The target was the chemotaxis protein CheA from Desulfovibrionaceae.

Target sequence: MIPRDHVLEVFIEETMERLDSIEAGLLALEGNNTCDPKLVNSIFRDAHSVKAGANLLKLVNIEMLAHKLENVLEKIRQCELKTSEIVVTASLESVDKLREMIENVEKSEQISIRLHTAMLEMAVKRTLEEQGS

Starting nanobody (VHH), numbered sequentially along the chain: QLQLQESGPGLVKPSETLSLTCTVSGGSITSMGSVWSWIRQPPGKGLEWIGHISRRGSTYYNPSLKNRVTISVDTSKNQFSLKLSSVTAADTAVYYCARFRLLRGAFDSRGQGTLVTVSS

Co-folded model of the target and the binder:
């Protein structure tokens, strides 16, 4: 009943707000006590909502990058992964890329996410290696 | 539980403005992920979408009604409203307010409906 173009417009507006909240939360984790469960849960829920909305609207690259970010946040939420500087930096770079894709949603499927996916994967790997030493 | 309730006059004269208010309780009209809608059902006919409004006031109206419809939100009262100008007998219907959830792609709550009759 509601036209797709209007659903997309509202999704874009709300996703920009969620991305701003994720960014602020990531910066707070970096600068302070890094294991605040309420803060991590909030950031995770925002990333999940971006992924779910992108899935519904068939915005594949946005969905995929949001999903990768969500997985990193889940590992932090379950205390499997520390909020290291490299994890926070890669996550912030992914937020910036998501913001770019949301601002250019019609061309988002032509915008590569390979660099940011690799950055997240490397950040997780390096942080886990440091935790194991 | 989220509840929506329509209120307003049940009788409106031709050429006047139909005015309805939807009061939202058990949840906030400013919550993310929701779009607030007006729908109507004329006697013996199917549901007709009128329009909707986002929590920040962005509106989208059915093109067949576009120049007669105004939807607004009052966050301080947790309400949103419908005004339909220049009504005729064709606007007689049961009017519903409803919530659309972006992440579910569907309406998940609707008011009981209120009959509005356009008559001299």

All structures and binding effects described here came from computation, not from experiment.

## Variant 1: F100V

The CDR3 edit F100V was predicted to be damaging relative to the starting design, which remained the baseline. Binder Phe100 had rested against target Ile2 and Val7, whereas the valine variant could not be placed reliably on the target. Valine was probably too short to cover this hydrophobic patch.

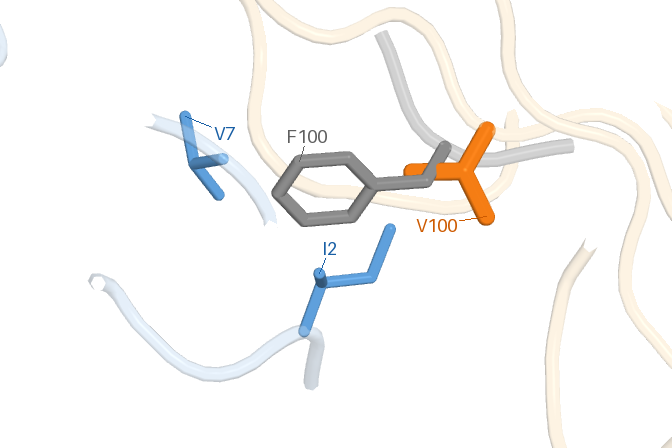
F100V beside target Ile2 and Val7, with the old side chain gray, the new one orange and target residues blue, as in all close-ups. Each close-up shows one of several predicted models, with close polar atoms joined by dashes; the text follows the consensus of the predictions, so the two can differ.

## Variant 2: G33W

G33W, in CDR1, was predicted to be highly advantageous and was carried forward. Binder Gly33 had offered only a backbone hydrogen bond to target Glu14. Trp33 kept that bond and packed against target Phe11, Glu14, Arg18 and Ser49, suggesting that its broad ring covered surface that glycine had left exposed. Among other shifts, binder Leu102 gained contact with target Phe11, while binder Met32 lost target Glu14 and Glu17.

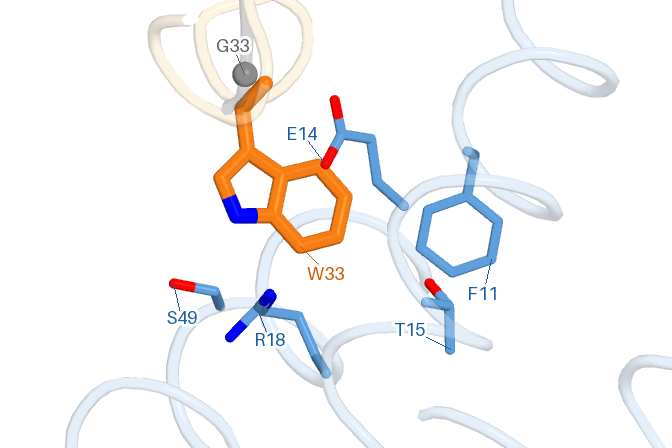
G33W with target Phe11, Glu14, Thr15, Arg18 and Ser49.

## Variant 3: R55D and L103K

Together, R55D in CDR2 and L103K in CDR3 were predicted to be severely damaging. In the baseline, binder Arg55 formed salt bridges with target Glu14 and Glu17, and binder Leu103 lay against target Ser49. The variant had no dependable binding geometry. Repulsion between aspartate and the glutamates was a plausible cause, although the lysine may also have contributed.

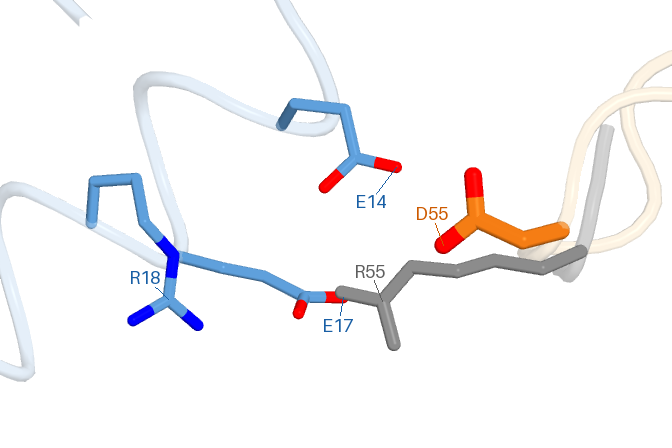
R55D, overlaid on the baseline pose, with target Glu14, Glu17 and Arg18.

## Variant 4: R55K

R55K was predicted to be tolerated, with no clear change, and was not adopted. Like arginine, binder Lys55 formed salt bridges with target Glu14 and Glu17 and sat near the similarly charged target Arg18, but it no longer packed against Glu14. Positive charge therefore seemed to matter more here than the exact shape of the side chain.

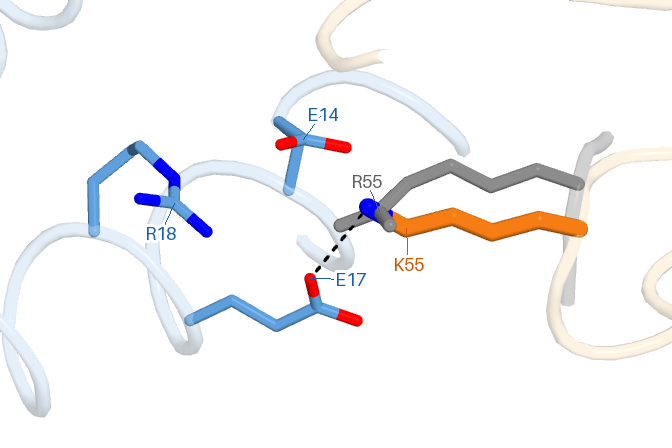
R55K with target Glu14, Glu17 and Arg18.

## Variant 5: F100W

The prediction for F100W was that it would be tolerated without benefit, so the baseline kept Phe100. Tryptophan met the same target residues, Ile2 and Val7, while binder Ser54 lost contact with target Val10. Taken with the valine result, this suggested that the position needed a large hydrophobic side chain and that either ring sufficed.

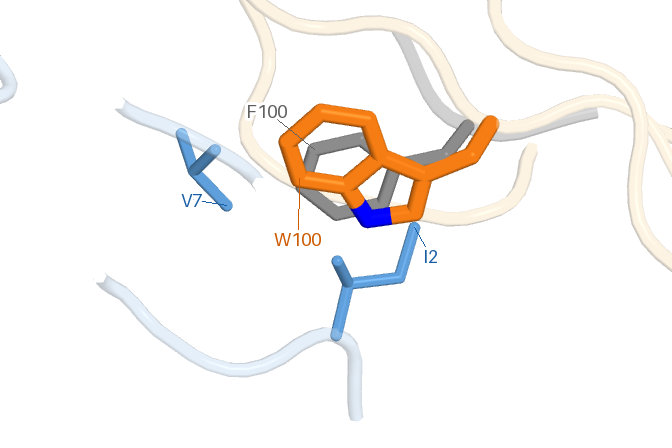
F100W beside target Ile2 and Val7.

## Variant 6: R55H and S58N

The CDR2 pair R55H and S58N was predicted to be damaging. Binder His55 only grazed target Glu14 and Glu17, where arginine had formed salt bridges. Binder Asn58 preserved the serine's hydrogen bond to target Glu13 and added packing there. The shorter, mostly neutral histidine was thus the likelier cause, though neither edit was tested alone.

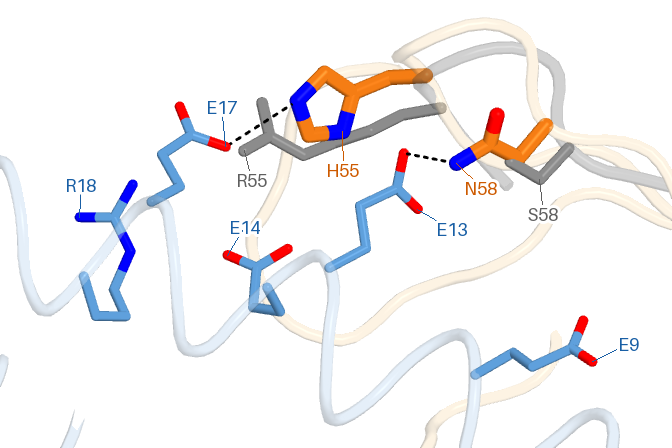
R55H and S58N with target Glu9, Glu13, Glu14, Glu17 and Arg18.

## Variant 7: W33G and Y60N

Combining the reversion W33G with Y60N in CDR2 was predicted to be severely damaging. Binder Trp33 had covered the target surface around Phe11 and Arg18, and binder Tyr60 had leaned on target His6 and Glu9. Without these rings, no reliable complex emerged. The result fitted the earlier benefit of Trp33, but the share due to Asn60 could not be separated.

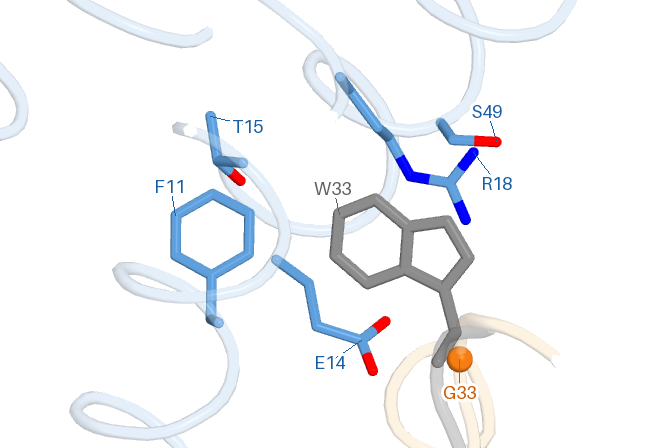
W33G with target Phe11, Glu14, Thr15, Arg18 and Ser49.

## Variant 8: S58R

On its own, S58R was predicted to be tolerated, leaving the baseline unchanged. The hydrogen bond from binder Ser58 to target Glu13 became a salt bridge, and binder Ser54 lost its packing against target Val10. An exposed salt bridge often yields little once the costs of shedding water and ordering a long side chain are paid, which may explain the even result.

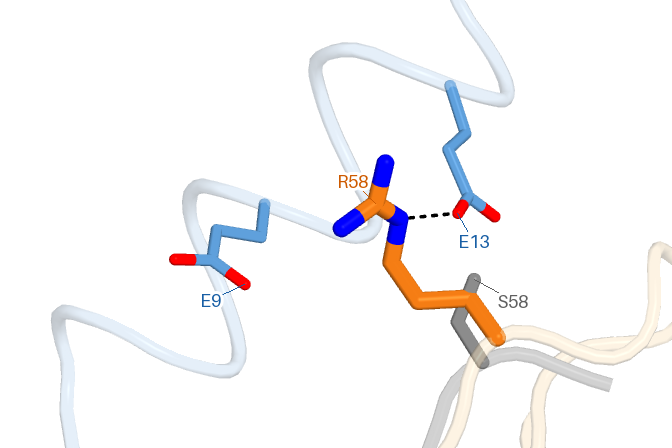
S58R near target Glu9 and Glu13.

## Variant 9: S54L and Y60L

S54L and Y60L, both in CDR2, were jointly predicted to be severely damaging. Binder Leu54 touched target Val10 and Glu13 but could not make the serine's hydrogen bond to Glu13. Binder Leu60 still met target His6 and Glu9, and binder Arg55 stopped packing against target Glu14. Crowding a carboxylate with a nonpolar group or losing the aromatic ring could have been costly, but the modest contact changes did not fully explain so large an effect.

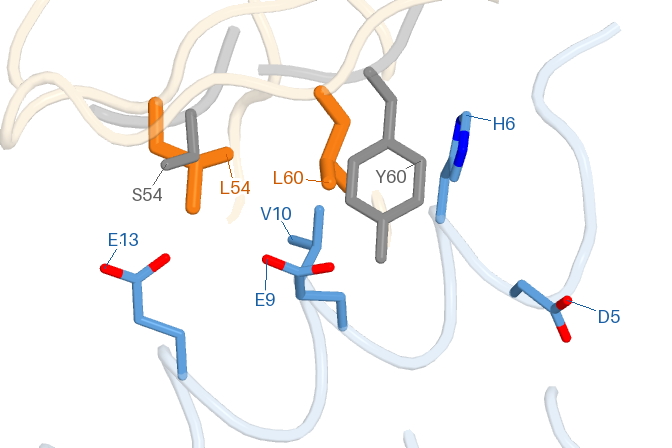
Y60L and S54L with target Asp5, His6, Glu9, Val10 and Glu13.

## Variant 10: V35R

A severely damaging effect was predicted for V35R in CDR1. Binder Val35 had made a hydrophobic contact with target Val10, and the arginine variant found no convincing placement. Although the target helix carried several glutamates, this particular spot probably could not accommodate a long, charged side chain.

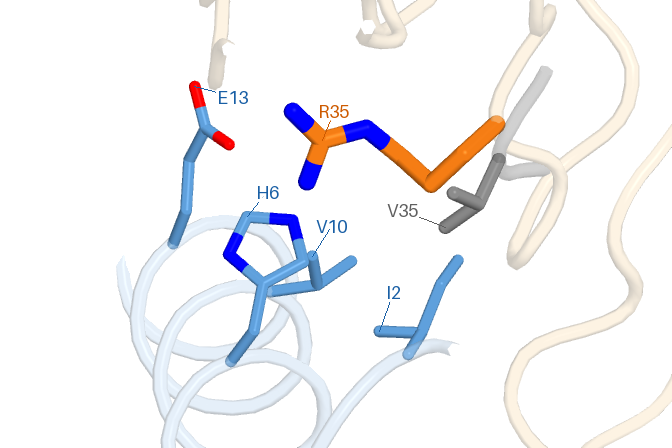
V35R with target Ile2, His6, Val10 and Glu13.

## Variant 11: S37K and R104D

S37K in CDR1 with R104D in CDR3 was predicted to be damaging. Binder Ser37 and Arg104 had only brushed target Ile2 and Leu56, respectively. The variant was modelled in a different pose, where Lys37 formed a salt bridge with target Glu85 and a hydrogen bond with target Thr89, and Asp104 lay marginally against target Arg126. These contacts apparently did not make up for the original arrangement, and the move could not be assigned to either edit.

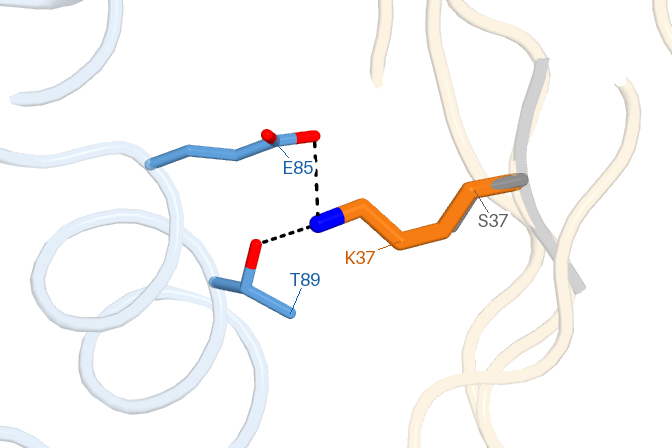
S37K with target Glu85 and Thr89, the earlier binder overlaid on the variant's pose.

## Variant 12: S58R and Y61F

The CDR2 edits S58R and Y61F were predicted to be tolerated but no better than the baseline, and the pair was not retained. Binder Arg58 formed salt bridges with target Glu9 and Glu13 in place of the serine's hydrogen bond to Glu13. Binder residue 61 scarcely reached target His6 with or without its hydroxyl. Extra charge pairing at position 58 again seemed to add little.

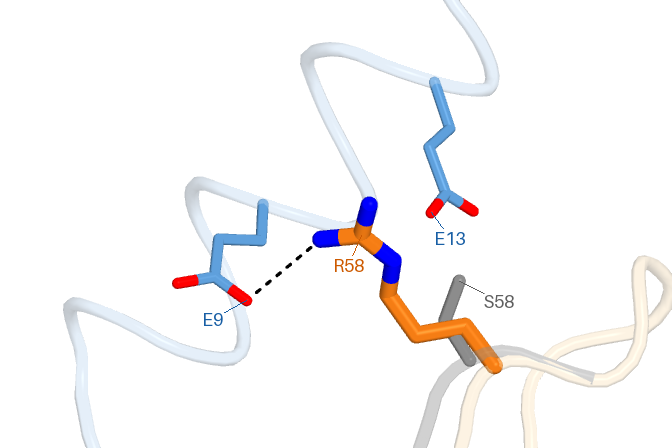
S58R in this variant, with target Glu9 and Glu13.

## Variant 13: R55S

R55S was predicted to be damaging. Binder Ser55 made no persistent target contact, so the salt bridges to target Glu14 and Glu17 disappeared. The backbone hydrogen bond from binder Trp33 to Glu14 was also among the losses. As a single edit, this supported the inference that position 55 needed both reach and positive charge.

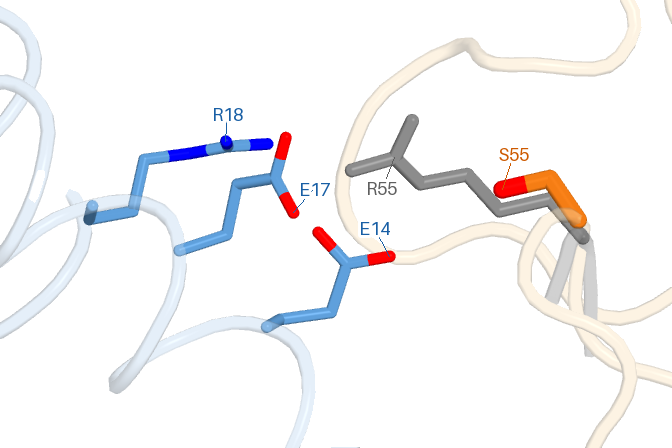
R55S with target Glu14, Glu17 and Arg18.

## Variant 14: R55Y

At the same position, R55Y was predicted to be severely damaging. Arginine had paired with target Glu14 and Glu17, but with tyrosine the binder's placement became uncertain. Bulk evidently did not substitute for charge, and a rigid ring may have been harder to fit beside the glutamates than a small serine.

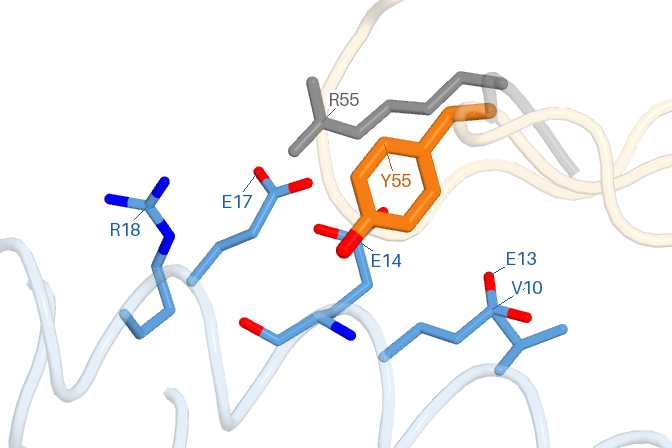
R55Y, overlaid on the baseline pose, with target Val10, Glu13, Glu14, Glu17 and Arg18.

## Variant 15: L103M

The CDR3 edit L103M was predicted to be damaging. Binder Leu103 had contacted target Ser49, whereas methionine lay against target Ala52 and Gly53, and binder Ser54 lost target Val10. The greater flexibility of methionine may have carried a cost, but the contacts gave no clear explanation.

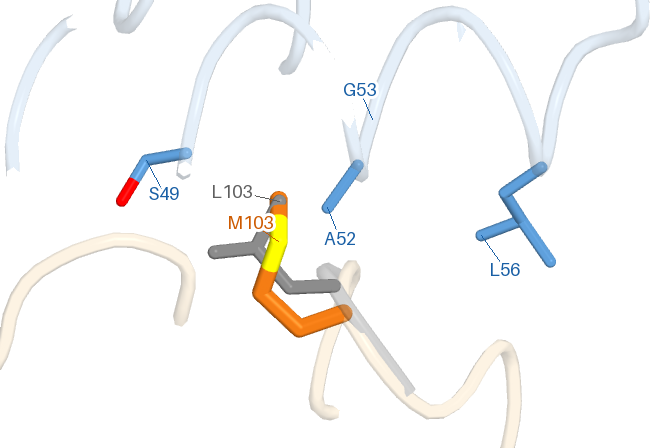
L103M with target Ser49, Ala52, Gly53 and Leu56.

## Variant 16: S58R and Y60F

S58R combined with Y60F was predicted to be advantageous, and both edits entered the baseline. Binder residue 58 exchanged its hydrogen bond to target Glu13 for a salt bridge to target Glu9. Binder Phe60 kept the tyrosine's contacts with target His6 and Glu9 and also reached Val10, while binder Arg56 gained packing against Glu13.

Because S58R alone had been neutral, the gain probably depended on Y60F, whose less polar ring may have settled more easily against the valine. Y60F was never tested alone, so it might have needed Arg58.

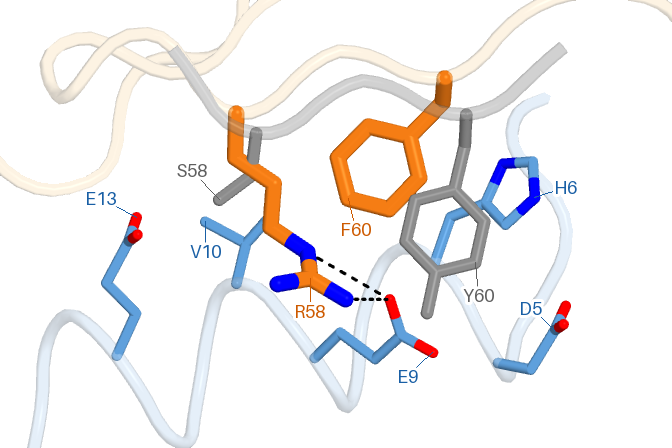
Y60F and S58R with target Asp5, His6, Glu9, Val10 and Glu13.

## Variant 17: T59P

Against the updated baseline, T59P in CDR2 was predicted to be damaging. Neither threonine nor proline held a lasting contact with the target, so direct interactions did not explain the result. Proline restricts the backbone and removes an amide hydrogen, which might have disturbed the strand carrying binder Arg58 and Phe60.

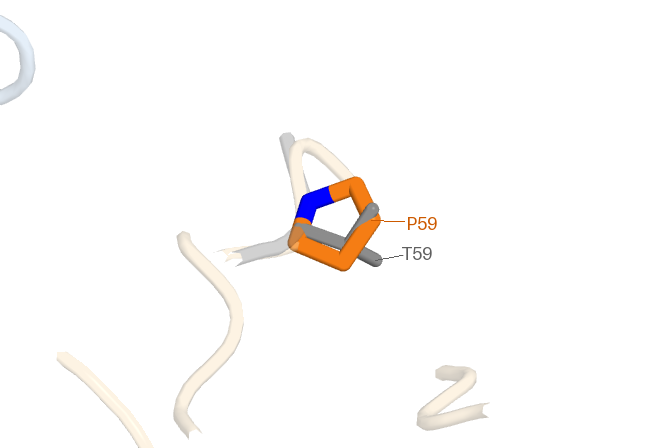
T59P, with no target residue near enough to be drawn.

## Final design

The best design overall was variant 16, which carried G33W, S58R and Y60F. It was predicted to be far better than the starting nanobody, and its interface was modelled with moderate confidence.

Final sequence: QLQLQESGPGLVKPSETLSLTCTVSGGSITSMWSVWSWIRQPPGKGLEWIGHISRRGRTFYNPSLKNRVTISVDTSKNQFSLKLSSVTAADTAVYYCARFRLLRGAFDSRGQGTLVTVSS

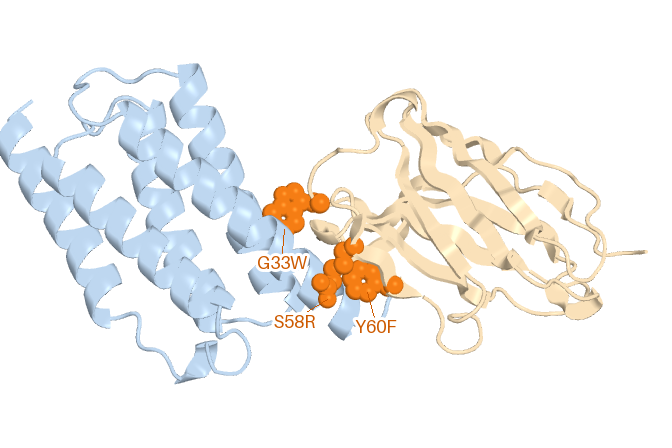
The whole final complex, with the target pale blue, the binder pale orange and side chains that differ from the start shown as orange spheres.

## What the predictions favored

The predictions favored a binder that covered the hydrophobic residues near the target's N terminus (Ile2, Val7, Val10 and Phe11) and paired with the neighboring glutamates. On the binder, the clearest preferences were tryptophan over glycine at position 33, a long cation (arginine or lysine) at 55 facing target Glu14 and Glu17, and a large aromatic (phenylalanine or tryptophan) at 100. Phenylalanine at 60, accompanied by arginine at 58, suited the surface formed by target His6, Glu9 and Val10. Binder Val35, Leu102 and Leu103 supplied further nonpolar packing, and Ser54 hydrogen-bonded to target Glu13, although Leu102 was never varied.

The predictions argued against removing the positive charge at binder position 55, shrinking 100 to valine, or placing arginine at 35, proline at 59 or methionine at 103. Leucines at 54 and 60, and lysine at 37 with aspartate at 104, were also disfavored, but were examined only as pairs.